# Fitting a minibinder to a Haloferacales metal-binding protein

The surface the binder covers on this metal-binding protein from Haloferacales is mostly helical. Leucines, alanines and valine form a nonpolar floor, with a tyrosine and a tryptophan at one end and glutamates and arginines around the edges.

Target sequence: MNKNELVHLHALLVRVAEEYVEWDVAARGDFSAYHALGTTPMSLRRSRADHETATLVLARTLAGLSDAPRTEQTLEDATAR

Starting minibinder, 69 residues: SRKEQILSNNISALAETIEINRGVKEEVETEDDGEELASAKRIHEALSDLIAAMKKVIAKQKEAIAAMQ

Predicted starting complex, target first:
């Protein structure tokens, strides 16, 4: 995957992250590891490797949030049961 | 709903990216370029895991909406 393709993927994952925060699936603090890298899709002077690292960190963060312990959230709503 | 459509569109875009990355991985395997192959494998695994997770989120949102109706 060349740098241009990777930047497109990086941007797509940022959009997914923004949707997760908007929908309360995630909080902005959940992306602290990604933000610490300092690489955004608009950082076109950053290397392909920097964009790959940011993309991988973001993808793994999003996957973990989607697989978060649903039982704990369900237990928090348990009074409705 | 609009949220489900947006996420479904994002899954489709990710699936297209996986197909592009698979083609690169197959070509690189015929050359002595282990770093580009390793990169393609890392991307493939991360995206595959994410797509599976996103589909679970969509299914739960659909179930939650149905239960509220």
């Amino acid at each position: 995957m060349n740098k241009n393709e990777l930047v497109h993927l990086h941007a797509l994952l940022v959009r997914v992250a923004e949707e997760y925060v908007e929908w309360d699936v995630a909080a902005r603090g959940d992306f602290s590891a990604y933000h610490a890298l300092g690489t955004t899709p608009m950082s076109l002077r950053r290397s392909r490797a920097d964009h790959e690292t940011a993309t991988l960190v973001l993808a793994r963060t999003l996957a973990g949030l989607s697989d978060a312990p649903r039982t704990e959230q369900t237990l928090e709503d348990a009074t409705a049961r | 709903s609009r949220k489900e459509q947006i996420l479904s569109n994002n899954i489709s875009a990710l699936a297209e990216t996986i197909e592009i990355n698979r083609g690169v991985k197959e070509e690189v395997e015929t050359e002595d370029d282990g770093e580009e192959l390793a990169s393609a494998k890392r991307i493939h695994e991360a995206l595959s895991d994410l797509i599976a997770a996103m589909k679970k989120v969509i299914a739960k949102q659909k179930e939650a909406i149905a239960a509220m109706q």

The binder lays two helices across this surface. Helix 1 runs from target Trp23 past Val16 and Leu12 to Met1, and helix 2 returns from target Arg48 and Glu52 over Ala59 and Ala63 to Ser66. All structures and binding outcomes here come from computation, and none has been measured. Each step makes swaps in the best binder so far, called the parent.

## Step 1: Ala52Lys/Ile65Leu

Ala52Lys/Ile65Leu scores level with the starting design, which remains the parent. Neither helix 2 position keeps a steady hold on the target before or after, so the added charge and reshaped side chain presumably have little to act on.

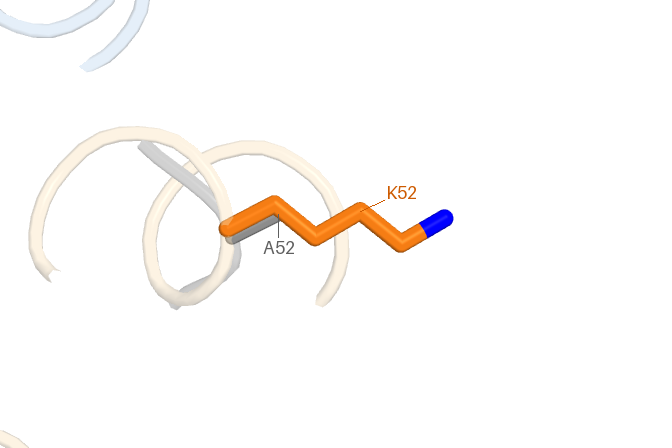
Binder Ala52Lys, with no target residue near enough to draw; close-ups show the old side chain in gray, the new one in orange and target residues in blue. These views use one predicted model apiece and draw its polar contacts as dashes; the description keeps to bonds found in a majority of the models.

## Step 2: Lys3Arg/Asn10Val

Lys3Arg/Asn10Val scores above the parent, and both helix 1 swaps are carried forward. Binder Lys3 rests against target Trp23; arginine keeps that contact and adds salt bridges to target Glu19 and Glu22. Binder Val10 meets the same target Leu12 and Val16 as asparagine, but offers them a nonpolar surface in place of an amide. Either change could account for the gain.

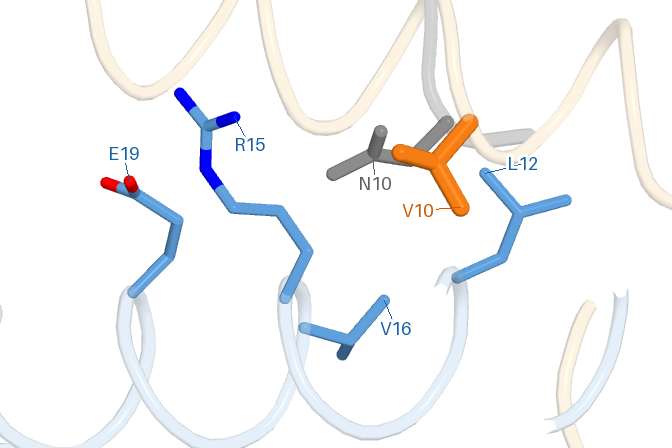
Binder Asn10Val with target Leu12, Arg15, Val16 and Glu19.

## Step 3: Asp49Glu/Met54Phe

With Asp49Glu/Met54Phe the design scores about the same, and the parent stays. On helix 2, Phe54 keeps methionine's contact with target Val16 and reaches target Tyr20, while position 49 loses a faint touch on target Ala63. Helix 1 gives up some contact with target Glu19 and Leu13, which may offset what the ring adds.

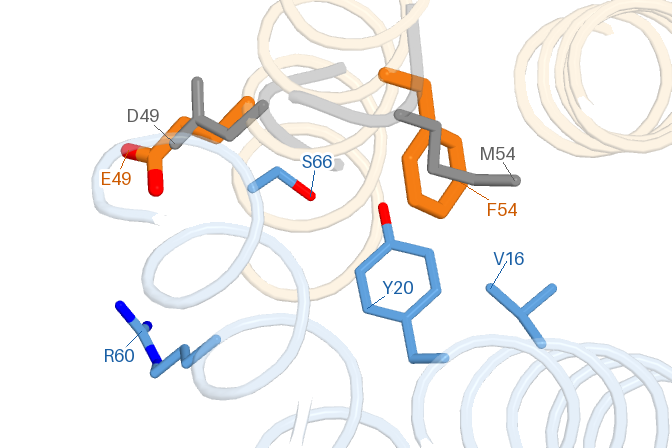
Binder Met54Phe and Asp49Glu with target Val16, Tyr20, Arg60 and Ser66.

## Step 4: Leu50Phe/Ala53Tyr

Leu50Phe/Ala53Tyr scores far below the parent and is dropped. In the parent, Leu50 sits against target Leu13, Ala59 and Leu62, and binder Ala53 against target Ala63. The variant cannot be placed on the target with confidence, so there are no new contacts to read. Two aromatic rings are probably too bulky where the helices approach so closely.

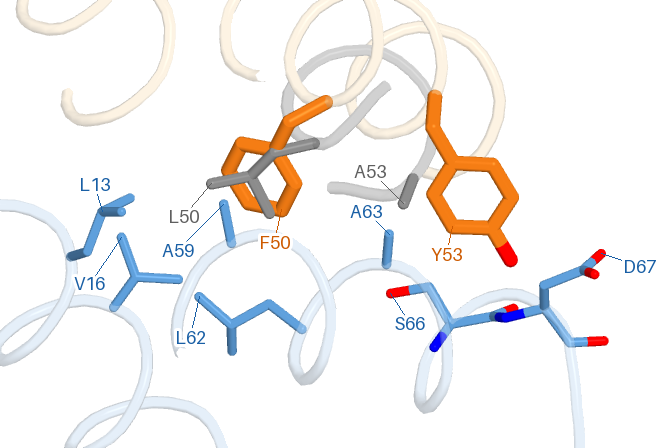
Binder Leu50Phe and Ala53Tyr with target Leu13, Val16, Ala59, Leu62, Ala63, Ser66 and Asp67.

## Step 5: Val10Ala/Leu47Phe

The pair Val10Ala/Leu47Phe scores below the parent. Binder Ala10 still reaches target Leu12 but lets go of Val16. On helix 2, Phe47 keeps leucine's contact with target Leu9 and adds target Thr55 and Ala59. The cost could be lost nonpolar cover, crowding by the ring, or both.

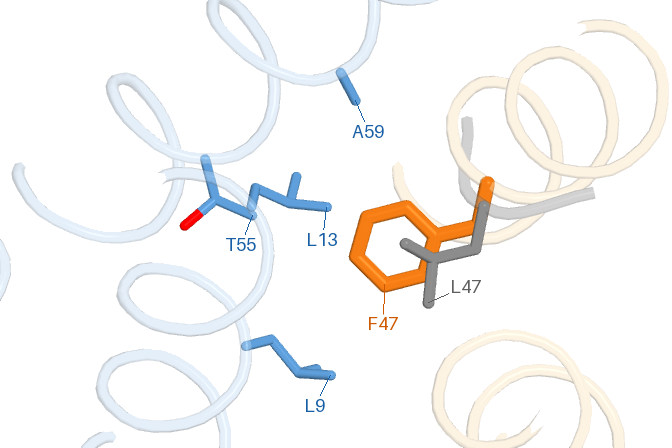
Binder Leu47Phe with target Leu9, Leu13, Thr55 and Ala59.

## Step 6: Ala13Glu/Ala46Val

Ala13Glu/Ala46Val scores on a par with the parent and is not kept. Both alanines only graze the target. Binder Glu13 now lies against target Leu12, and binder Val46 against target Leu56, Ala59 and Arg60. There seems to be room at both positions, with no evident reward for filling it.

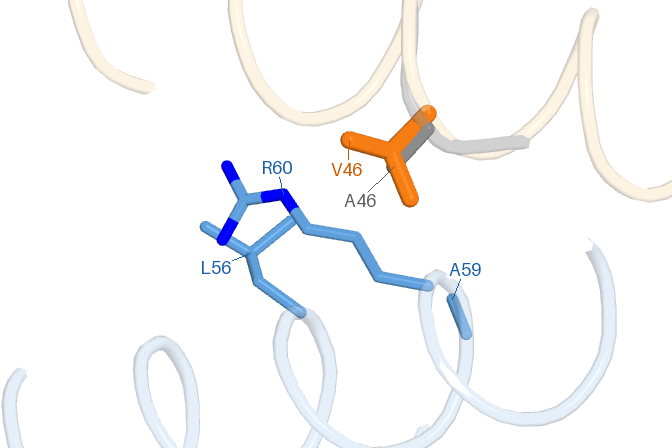
Binder Ala46Val with target Leu56, Ala59 and Arg60.

## Step 7: Thr17Ile/Val57Ile

Thr17Ile/Val57Ile scores much like the parent, which stays. Binder Ile17 firms up threonine's marginal contact with target Leu9. Binder Ile57 keeps valine's partners, target Tyr20, Val25 and Ser66, and adds target Trp23. These largely nonpolar surroundings suit isoleucine, but the extra contact brings no clear benefit.

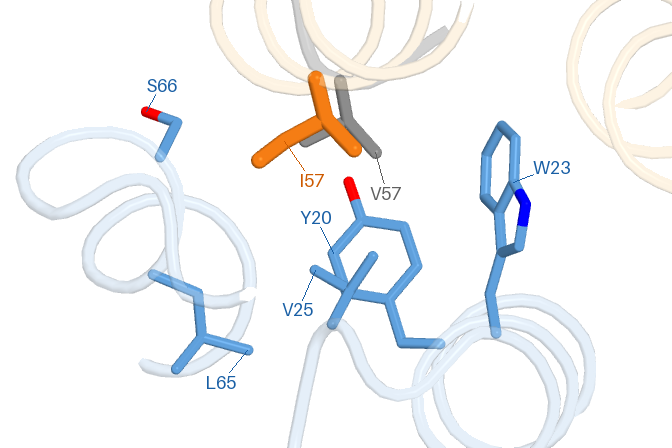
Binder Val57Ile with target Tyr20, Trp23, Val25, Leu65 and Ser66.

## Step 8: Leu7Phe/Asp49Phe

With Leu7Phe/Asp49Phe the design scores below the parent. Binder Leu7 fits among target Val16, Glu19 and Trp23, whereas phenylalanine meets target Tyr20 and Trp23. Binder Val57 loses that same tyrosine, so the ring may be disturbing its neighbours. Binder Phe49 settles on target Ala63, which aspartate only brushes, and its share of the loss cannot be separated.

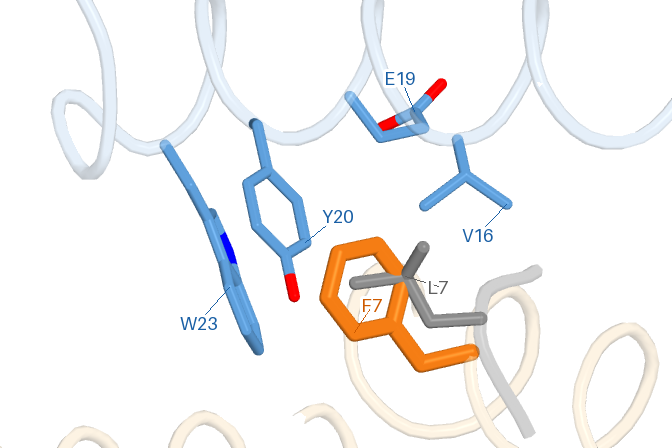
Binder Leu7Phe with target Val16, Glu19, Tyr20 and Trp23.

## Step 9: Arg3Trp/Ile6Tyr

Arg3Trp/Ile6Tyr scores even with the parent and is set aside. Binder Trp3 lies against target Trp23 and Val25, giving up arginine's salt bridges to target Glu19 and Glu22. Binder Tyr6 meets target Glu19, as isoleucine does. Either those salt bridges are worth little or the aromatic surface compensates for them.

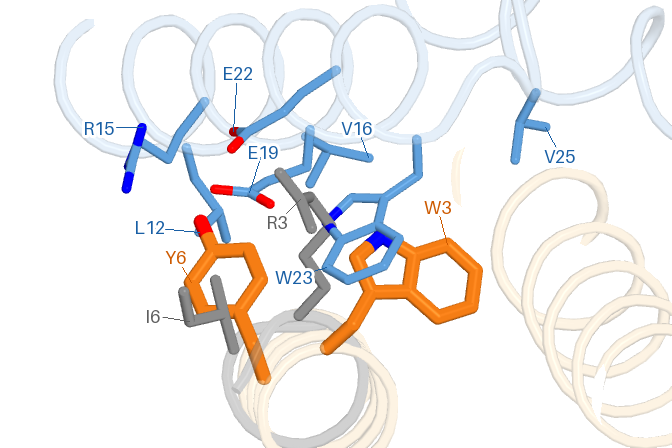
Binder Arg3Trp and Ile6Tyr with target Leu12, Arg15, Val16, Glu19, Glu22, Trp23 and Val25.

## Step 10: Leu14Val/Met54Leu

Leu14Val/Met54Leu scores below the parent. Shortening binder Leu14 removes its contact with target Leu13, leaving a light touch on target Leu12. Position 54 moves from target Val16 to Tyr20, and binder Val57 loses target Tyr20 and Val25. Both swaps are conservative, yet both withdraw from the nonpolar floor, a plausible source of the loss.

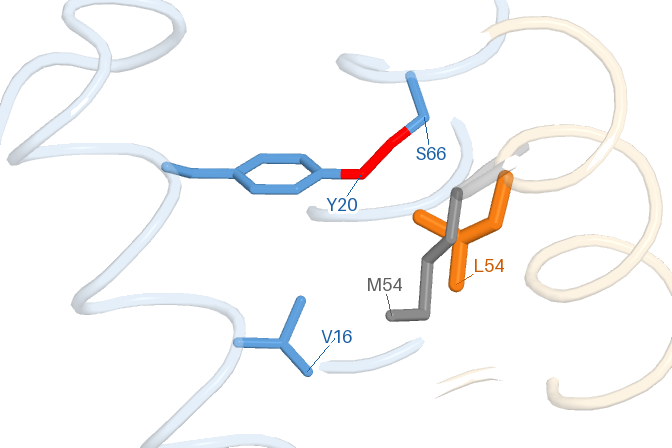
Binder Met54Leu with target Val16, Tyr20 and Ser66.

## Step 11: Ile18Glu/Leu50Ala

Ile18Glu/Leu50Ala scores far above the parent and takes its place. Position 18, on helix 1, has no lasting target contact in either form. Binder Ala50 keeps target Ala59 but gives up leucine's contacts with target Leu13 and Leu62.

The whole binder also shifts. Its Arg2 gains a salt bridge to target Glu22, its Ile6 gains target Glu22 and Trp23, and its Val10 leaves target Val16. A smaller side chain at 50 might let the helices settle differently, or Glu18 might act through the binder's own fold; this step cannot tell which.

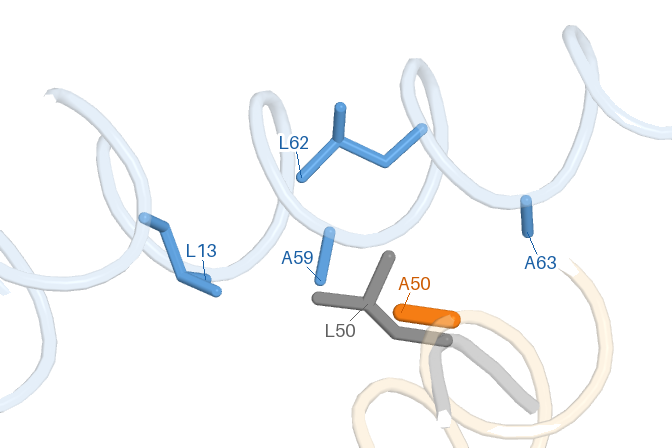
Binder Leu50Ala with target Leu13, Ala59, Leu62 and Ala63.

## Step 12: Ile6Phe/Glu36Tyr

Ile6Phe/Glu36Tyr scores below the new parent. Binder Phe6 keeps target Glu19 and Trp23 and trades target Glu22 for Tyr20 and Val25. Binder Leu7 and Val10 both lose the tryptophan, suggesting that the ring takes space at their expense. Position 36 only skims target Met1 and Arg48 either way, so it is the less likely cause.

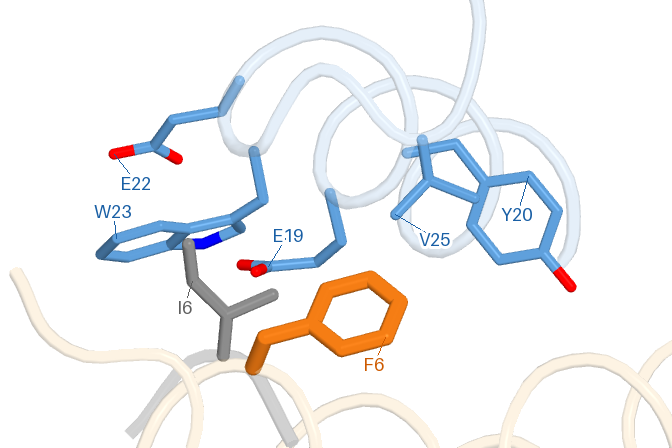
Binder Ile6Phe with target Glu19, Tyr20, Glu22, Trp23 and Val25.

## Step 13: Val10Asn/Ala50Leu

Val10Asn/Ala50Leu restores two starting residues and scores about the same as the parent, which stays. Binder Asn10 loses valine's close contact with target Glu19 and Trp23, while binder Leu50 spreads from target Ala59 to Leu13, Leu62 and Ala63. Since leucine returns without evident cost, Ala50 alone is unlikely to explain step 11. That points toward binder Glu18, although its contacts offer no explanation.

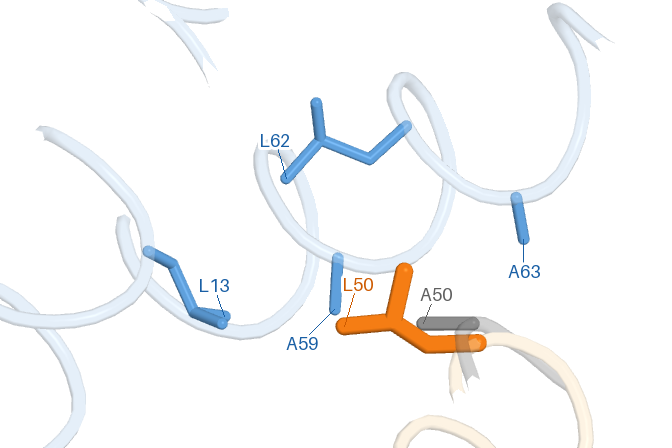
Binder Ala50Leu with target Leu13, Ala59, Leu62 and Ala63.

## Step 14: Arg3Lys/Val57Ile

With Arg3Lys/Val57Ile the design scores level, leaving the parent in place. In the shifted pose, position 3 hardly reaches target Trp23 as either arginine or lysine. Binder Ile57 keeps target Tyr20 and Val25 and exchanges target Trp23 and Ser66 for Leu65, apparently an even trade.

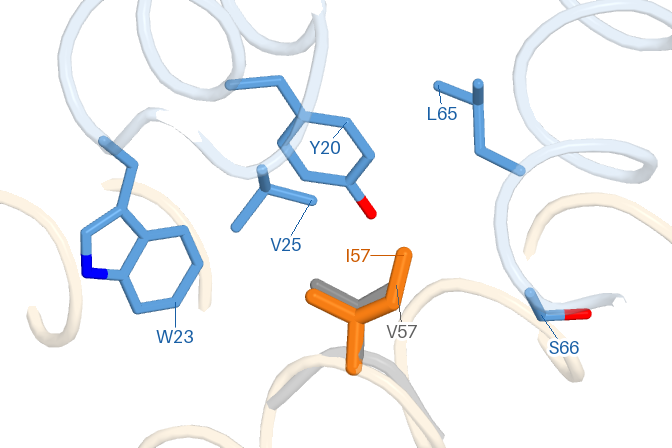
Binder Val57Ile with target Tyr20, Trp23, Val25, Leu65 and Ser66.

## Step 15: Ala13Met/Ala46Ile

Ala13Met/Ala46Ile scores no differently to speak of, and the parent stays. Where the alanines make only glancing contact, binder Met13 stretches over target Leu12, Arg15, Val16 and Glu19, and binder Ile46 over target Leu56, Ala59 and Arg60. Binder Asn9 and Val10 lose target Glu19, however. As in step 6, enlarging these positions adds contact without a clear gain.

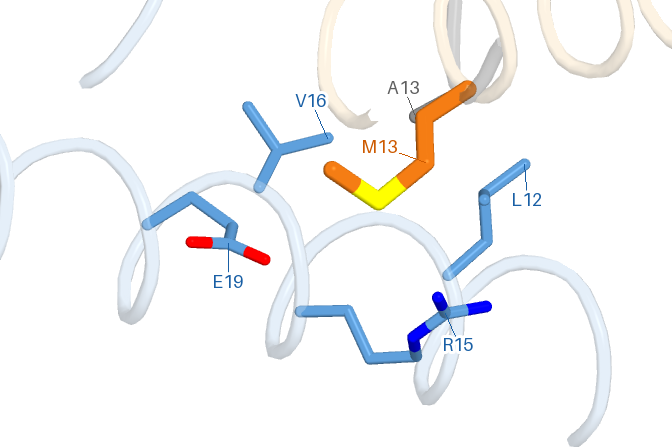
Binder Ala13Met with target Leu12, Arg15, Val16 and Glu19.

## Step 16: Asp49Leu/Gln61Tyr

The pair Asp49Leu/Gln61Tyr scores below the parent. Position 49 stays at the fringe of target Ala63, and binder Tyr61 meets target Trp23 and Val25 just as glutamine does. That tryptophan loses binder Val10 and gains binder Arg3. The contacts explain little, though replacing a probably exposed aspartate with leucine may carry its own cost.

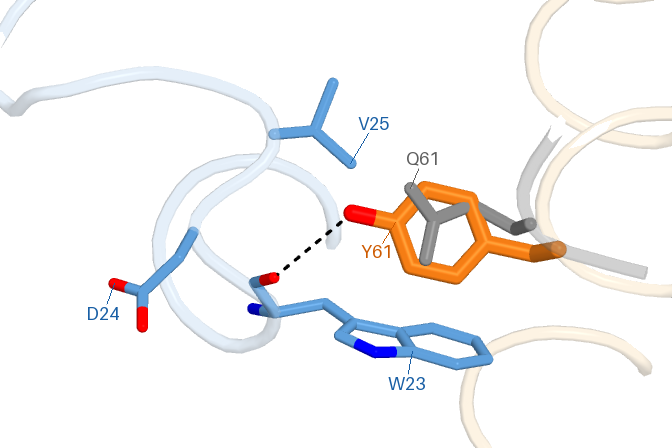
Binder Gln61Tyr with target Trp23, Asp24 and Val25.

## Step 17: Arg2Met/Glu16Leu

Arg2Met/Glu16Leu scores on a par with the parent and is not adopted. The salt bridges from binder Arg2 to target Glu22 and from binder Glu16 to target Arg15 both go, while the new leucine keeps the contact with target Leu12. Ion pairs at an interface's edge compete with water, which may be why these seem dispensable.

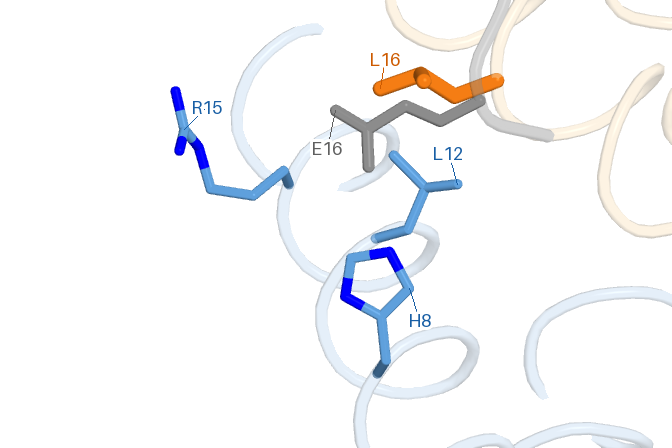
Binder Glu16Leu with target His8, Leu12 and Arg15.

## Step 18: Ser39Lys/Ala53Lys

With Ser39Lys/Ala53Lys the design scores below the parent. Binder Ser39 hydrogen-bonds to target Arg48 and Glu52; lysine loses those bonds and brings a positive charge close to the arginine. Binder Lys53 keeps target Ala63 and trades Ser66 for Asp67, while binder Ala50 loses target Ala59. Repulsion and bulk could both be unsettling helix 2.

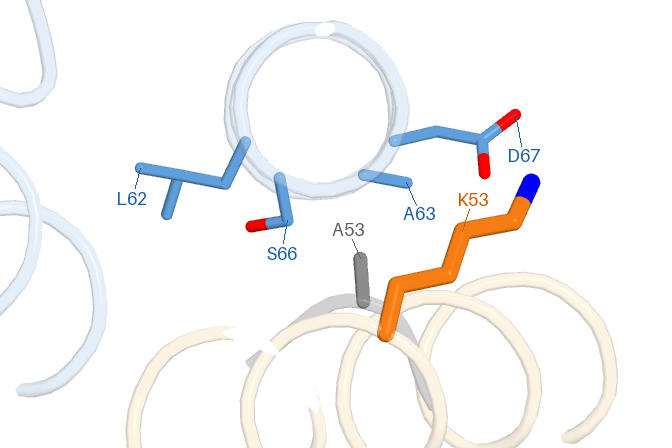
Binder Ala53Lys with target Leu62, Ala63, Ser66 and Asp67.

## Step 19: Val10Asn/Ala52Pro

Val10Asn/Ala52Pro scores about even with the parent, which is retained. Binder Asn10 again loosens contact with target Glu19 and Trp23. In possible compensation, binder Arg2 pairs with that glutamate and binder Arg3 hydrogen-bonds to the tryptophan's backbone. Position 52 stays clear of the target; proline usually strains a helix, but no net penalty appears here.

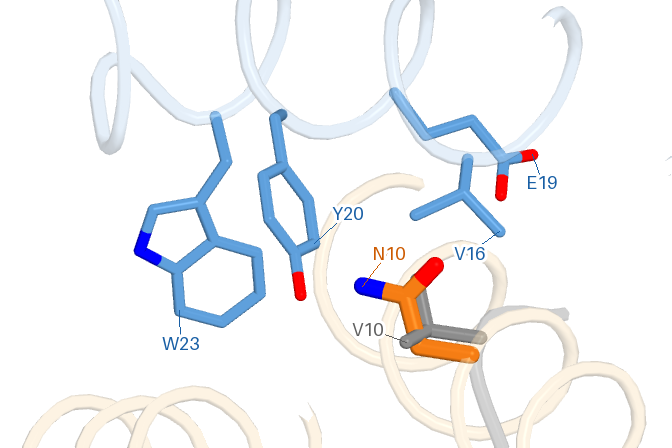
Binder Val10Asn with target Val16, Glu19, Tyr20 and Trp23.

## The final design: Lys3Arg/Asn10Val/Ile18Glu/Leu50Ala

The best design comes from step 11 and includes the swaps of step 2. It scores far above the start, and its interface is predicted with confidence.

Final sequence: SRREQILSNVISALAETEEINRGVKEEVETEDDGEELASAKRIHEALSDAIAAMKKVIAKQKEAIAAMQ

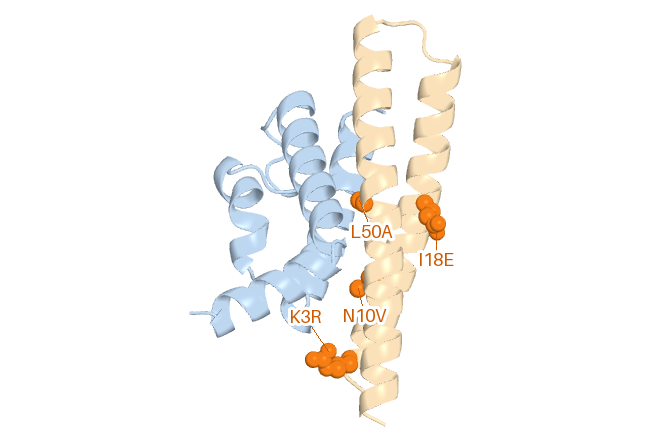
The final complex, with the target pale blue, the binder pale orange and side chains that differ from the start as orange spheres.

## What this target wants from a binder

The predictions favor medium-sized aliphatic side chains around target Trp23, supplied by binder Ile6, Leu7, Val10 and Val57, with Gln61 alongside. Position 57 also accepts isoleucine, and position 10 accepts asparagine in the final pose. On the nonpolar floor, they favor binder Leu47 against target Leu9 and binder Met54 against target Val16, with binder Leu14 left unshortened.

Along helix 2, the favored design has a small hydrogen-bonding serine at 39, facing target Arg48 and Glu52, alanine or leucine at 50, and alanine at 53 against target Ala63. Binder Glu18 is worth keeping because it accompanies the largest predicted gain, though it has no steady target contact. Positions 13 and 46 tolerate larger residues, and the salt bridges from positions 2, 3 and 16 appear optional.

Because the swaps come in pairs, the cautions are inferences. The predictions disfavor designs with aromatic rings at both 50 and 53 most strongly. They also disfavor those with lysines at 39 and 53, phenylalanine at 6, 7 or 47, tyrosine at 61, or a large nonpolar residue at 49. Overall they favor a close fit of modest side chains over added bulk.